Q: The target is a PEP-CTERM sorting domain-containing protein from a Planctomycetota bacterium, possibly just one domain of it: MRLSMTCLLLVGVLVAGSTEAQTTGFPGFNDYTITGLGSGSTSCTALTFATPVTLNFQISTAGPGRVVYLMASDLPCFPGTFTGFTCQGTTFDLIWTPSFFFTPLPLTGPFGFTGTSLAVPPLLAPFRFSTQCAIIDPGCAGLVLFTQAYEVILI

The starting design is a 66-residue minibinder: MRQIMFEEKEKEKGEELVKEILEENNAKLIESLPPFSHYKGILDGKKADILAVRAPDFIHIIIIEQ

Backbone model:
Amino acid sequence: MRLSMTCLLLVGVLVAGSTEAQTTGFPGFNDYTITGLGSGSTSCTALTFATPVTLNFQISTAGPGRVVYLMASDLPCFPGTFTGFTCQGTTFDLIWTPSFFFTPLPLTGPFGFTGTSLAVPPLLAPFRFSTQCAIIDPGCAGLVLFTQAYEVILI
Amino acid sequence: MRQIMFEEKEKEKGEELVKEILEENNAKLIESLPPFSHYKGILDGKKADILAVRAPDFIHIIIIEQ
């Protein structure tokens, strides 16, 4: 059986048309690091940590007094689609479920930073979660600015 | 910026306050991307942005006056 060039071209077009934009971290604006890793990365980058470990979730924003939410999902990271709602074309890259972890962090300090820590004990089996932060930026008409997301792999 | 947090036990109070704030500001929904709802209105002649964050365990209301 022979495949025609037309069939190959149609498949290629369909695959290209399904690509999605990815949110990227930007230091001082919407950058999210975990234990010093991932600064400036594209969304859904995988980060692997051997347990026990203390995960330090750190977010840098464009200014003080900003509201920041730490989010996590037990489903894989999934790059979102740009909407007119969000700032700078950033996307929500997690899958929302009833077990979704969602919590406000302390307001950003004088230099635009906030964060929290999680002490992870030795695990008996690998555990994976996806995570992202949302920043409320009053300087942006869309208000909501997403950081890059991560797949976090604990071993 | 003003913010008001209602925890799980008080989510109904949170929804009532959202309704009151929207009415007081004559606010209209601009965009919804759950859990975020963004409204724009006018408070005392000034533009106001209202963000209602409806999470499973809380409602967080953020009001930004221009």

How does it sit?

A: It lays its strands against a largely hydrophobic surface. Binder Phe36 nestles among target Tyr69, Phe102, Ala134, Val144 and Phe146, while binder Leu51, Val53, Phe58 and Ile62 cover neighboring ground. Residues numbered above 66 always belong to the target. All structures and binding effects here are computed and would need testing at the bench. Each mutant is compared with the baseline, the best design so far.

Q: Binder Phe58, on the fifth strand, rests against target Tyr69, Phe102 and Pro104. What does F58Q do?

A: It ranks worse. Gln58 hydrogen-bonds to the backbone of Phe102 but gives up the ring's packing, which that bond probably cannot repay.

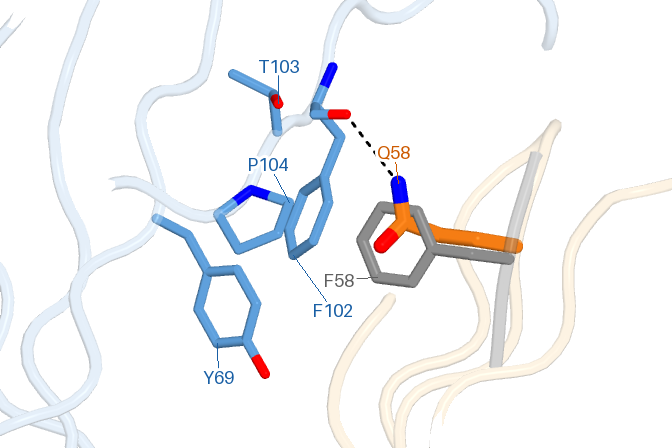
F58Q beside target Tyr69, Phe102 and Pro104, with the old side chain gray, the new one orange and target residues blue. The close-ups each come from a single predicted structure, whose polar contacts are dashed; the text follows the consensus of the predictions, so the two can differ.

Q: Val53, on the fourth strand, touches target Tyr69 and Phe102. What about V53I?

A: The mutant scores below the baseline. Ile53 meets the same two rings, so the contacts offer no explanation; its extra carbon may crowd them.

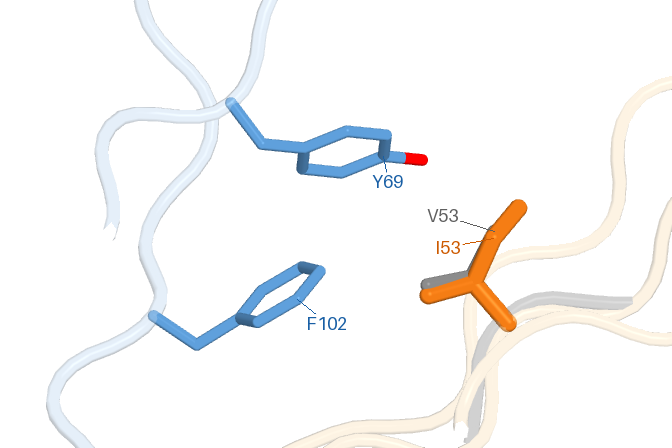
V53I with target Tyr69 and Phe102.

Q: And F36W, in the third strand, where phenylalanine lies among Tyr69, Phe102, Ala134, Val144 and Phe146?

A: It is expected to be a much weaker binder. Trp36 reaches Met71 and Phe85 but loses Tyr69 and Val144, suggesting that the larger ring cannot settle into the same pocket.

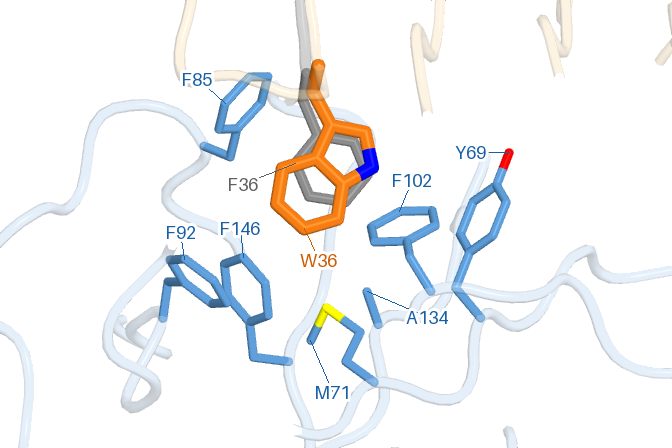
F36W among target Tyr69, Met71, Phe85, Phe102 and Phe146.

Q: Pro35 sits in a loop against target Trp96 and Phe102. How does P35D fare?

A: It is predicted to be tolerated, ranking about level. Asp35 keeps only Phe102, while binder Glu31 gains a hydrogen bond to the backbone of Phe85. Gains and losses may cancel, and proline seems dispensable here.

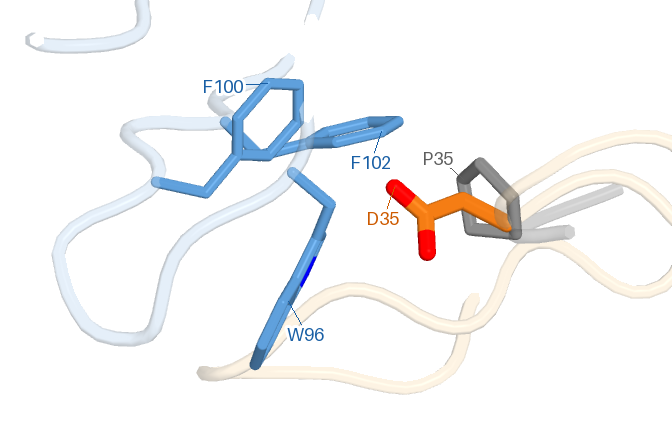
P35D near target Trp96, Phe100 and Phe102.

Q: Glu31, on the second strand, leans on target Phe85. What happens with E31K?

A: The ranking hardly moves. Lys31 still touches Phe85, so the sign of the charge appears to matter little.

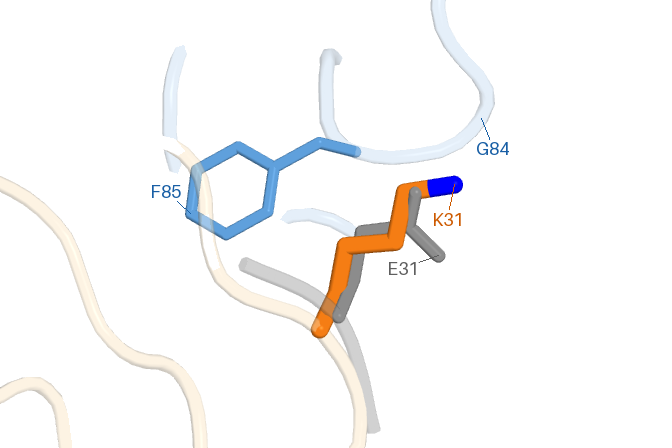
E31K next to target Gly84 and Phe85.

Q: Met1, at the binder's tip, touches target Val67. And M1V?

A: The modelled interface deteriorates. Val1 contacts Pro138 instead, perhaps because the shorter, branched side chain lacks methionine's flexible reach toward Val67.

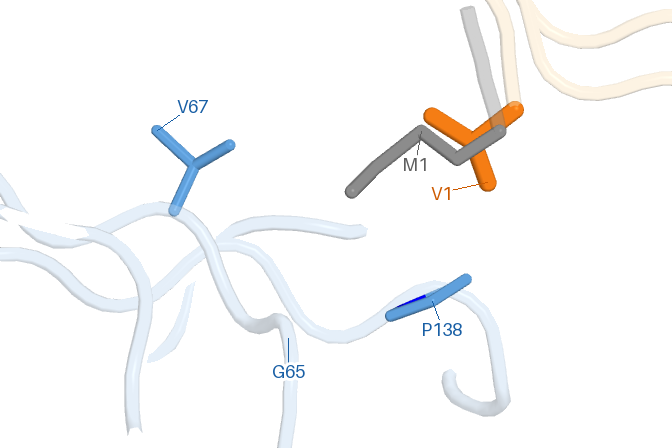
M1V with target Val67 and Pro138.

Q: Ile62, on the fifth strand, bridges target Val67 and Ile136. What comes of I62V?

A: It ranks worse. Val62 loses both partners and only grazes Tyr69. Despite new contacts elsewhere, removing one carbon probably leaves this hydrophobic spot underfilled.

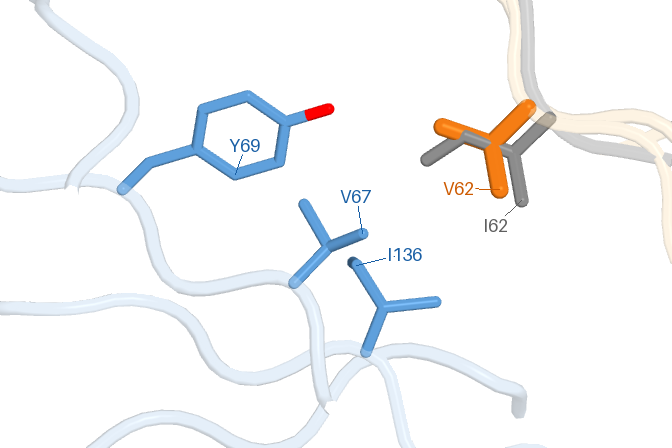
I62V among target Val67, Tyr69 and Ile136.

Q: Farther along that strand, Ile64 lies against Pro138 and Leu143. What about I64T?

A: The mutation is predicted to be damaging. Thr64 holds Pro138 but loses Leu143. A smaller side chain with a hydroxyl is likely a poorer match for these nonpolar neighbors.

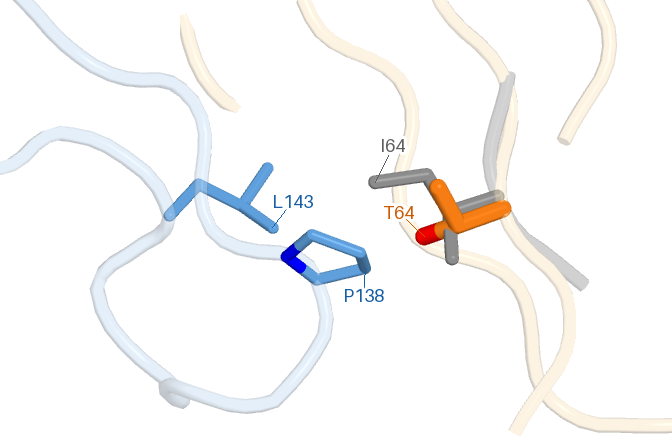
I64T beside target Pro138 and Leu143.

Q: Back at Glu31 and its contact with Phe85, what does E31V do?

A: It scores about the same as the baseline. Valine touches Phe85 too. With acidic, basic and nonpolar residues performing alike, the position looks permissive.

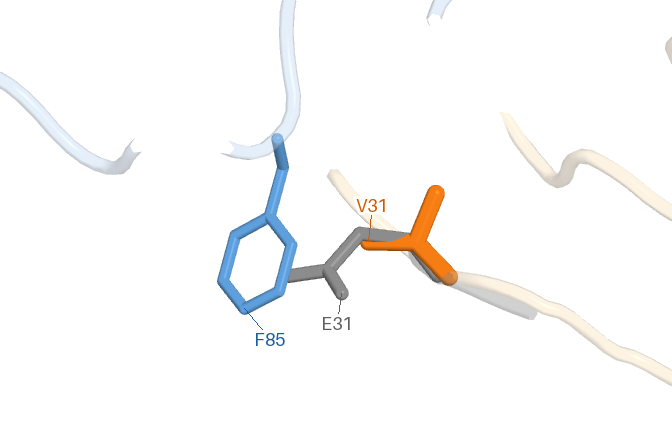
E31V against target Phe85.

Q: His38, on the third strand, meets target Phe85, Gly142 and Leu143. How does H38W compare?

A: It is expected to be a weaker binder. Trp38 keeps the same partners, while binder Met5 slips off Pro104. The cause is unclear, though the added bulk may shift the binder.

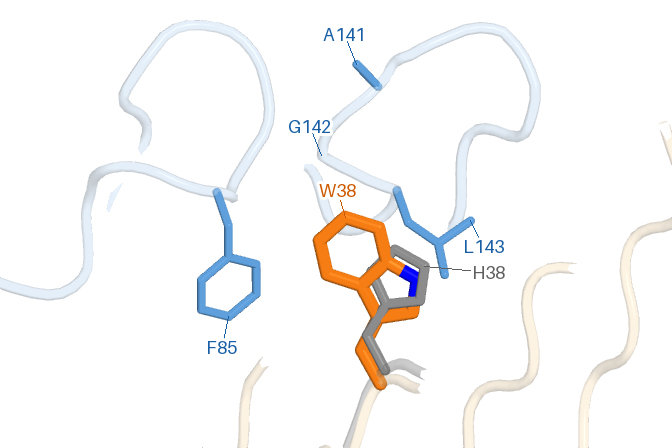
H38W with target Phe85, Gly142 and Leu143.

Q: Returning to loop residue Pro35, against Trp96 and Phe102, what about P35I?

A: The modelled interface improves, and this mutant becomes the baseline. Ile35 keeps both rings and adds Phe100. Binder Ile30 and Glu31 also gain contacts around Phe85, but they do so with P35D as well, so broader hydrophobic coverage at position 35 is the likelier reason.

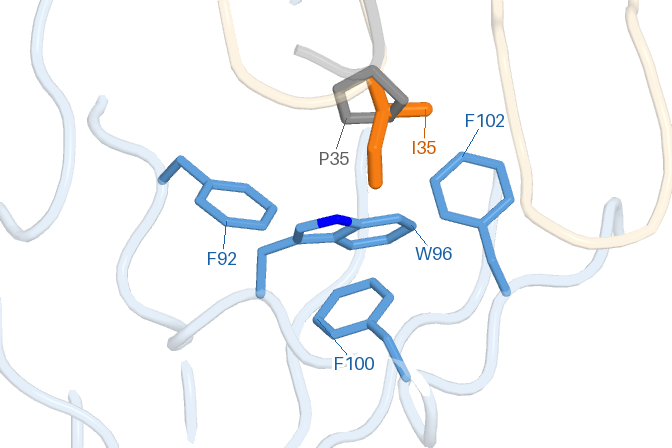
P35I among target Phe92, Trp96, Phe100 and Phe102.

Q: With Ile35 in place, what does F36L do in the pocket lined by Tyr69, Phe102, Ala134, Val144 and Phe146?

A: It scores far below the baseline. Leu36 retains only Val144, and binder Leu51 and Ile62 also lose contacts. Taken with the tryptophan result, this suggests that the pocket suits phenylalanine's particular size and flat shape.

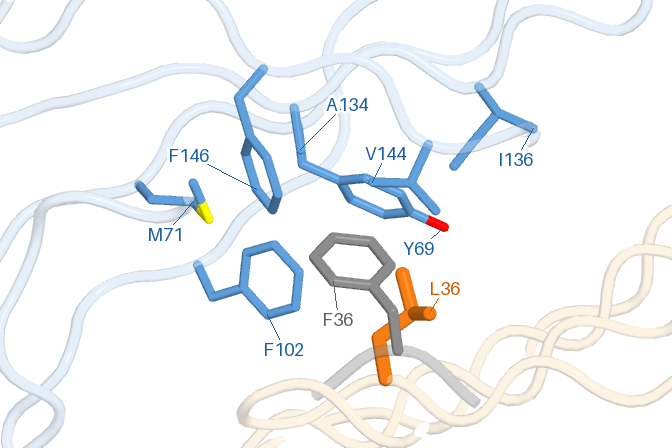
F36L amid target Tyr69, Phe102, Ala134, Val144 and Phe146.

Q: Ala55, on the fourth strand, touches target Phe102. And A55Q?

A: It is predicted to be severely damaging. Gln55 still touches Phe102, but binder Phe58 loses Tyr69. A long polar side chain plausibly pries apart surfaces that alanine lets lie close.

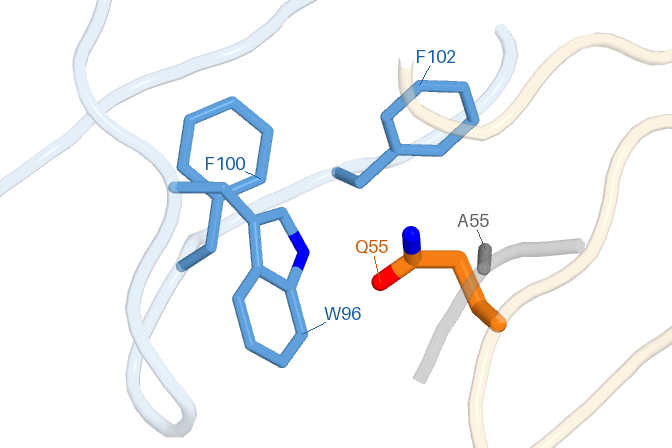
A55Q near target Trp96, Phe100 and Phe102.

Q: In the baseline, loop residue Pro34 contacts target Phe82 and Phe92. What happens with P34Y?

A: It ranks far worse. Tyr34 keeps only Phe92, and the contacts of binder Ile30 and Glu31 around Phe85 fall away, including the hydrogen bond. Proline's compact, rigid ring may hold this stretch in position.

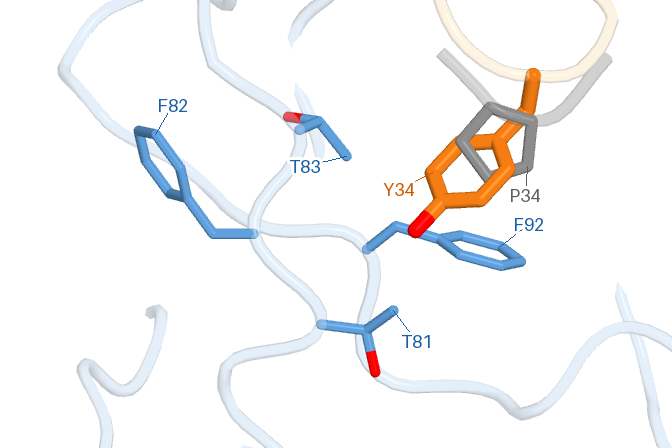
P34Y beside target Phe82 and Phe92.

Q: Leu51, on the fourth strand, now touches Ile136, Leu143 and Val144. What about L51I?

A: The modelled interface deteriorates. Ile51 loses Val144. The two residues are the same size, so branching nearer the backbone is the probable drawback.

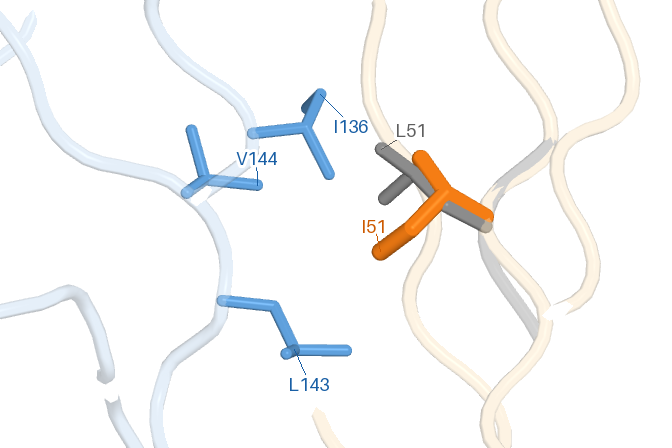
L51I with target Ile136, Leu143 and Val144.

Q: Ile35 lies against Trp96, Phe100 and Phe102. How does I35Y fare?

A: It is expected to be a stronger binder and becomes the baseline. Tyr35 keeps all three and adds Phe92, while binder Pro56 gains Phe102 and Leu33 gains Val144. A broad ring likely covers this aromatic cluster more fully than isoleucine can.

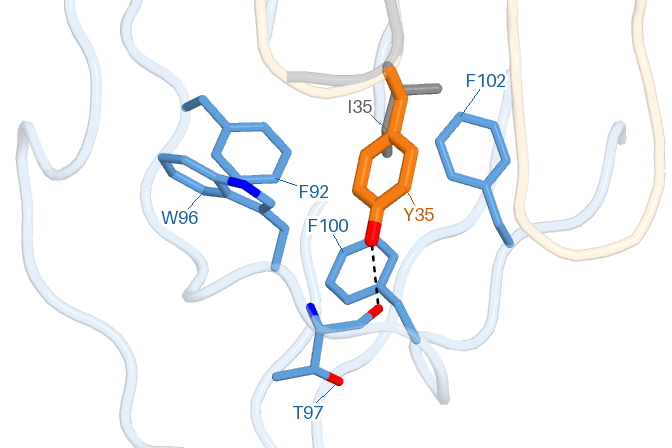
I35Y among target Phe92, Trp96, Phe100 and Phe102.

Q: Which design is best overall?

A: The one carrying just P35Y, reached by way of isoleucine. It ranks far better than the start, and its interface is predicted with confidence: MRQIMFEEKEKEKGEELVKEILEENNAKLIESLPYFSHYKGILDGKKADILAVRAPDFIHIIIIEQ

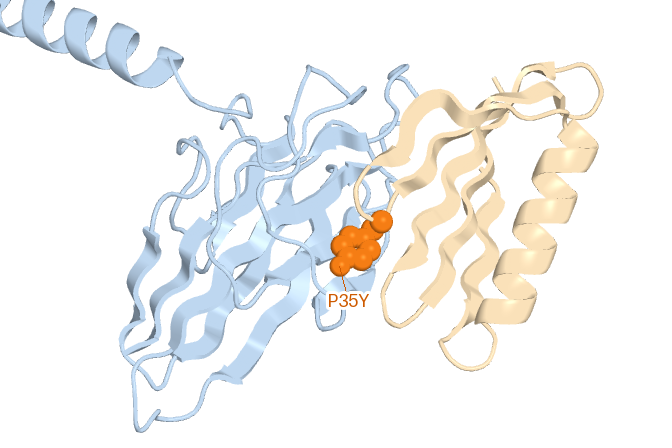
The whole final complex, with the target pale blue, the binder pale orange and the side chain that differs from the start as orange spheres.

Q: What does this target want from a binder?

A: The predictions favor closely fitted hydrophobic packing. Binder position 36 calls for phenylalanine in the pocket around target Tyr69, Phe102 and Phe146. Position 35 does best with tyrosine against the target's Phe92, Trp96, Phe100 and Phe102, with proline kept beside it at 34.

Along the binder's strands, they favor small residues facing Phe102, namely Val53 and Ala55, with an aromatic ring at 58. Leu51, Ile62 and Ile64 suit the aliphatic patch formed by target Val67, Ile136, Pro138, Leu143 and Val144. Met1 and His38 are preferred to the replacements tried, while position 31 accepts varied chemistry.

The changes to avoid are extra bulk at 34, 36, 38, 53 or 55, smaller or more polar side chains at 36, 58, 62 or 64, and altered branching at 51.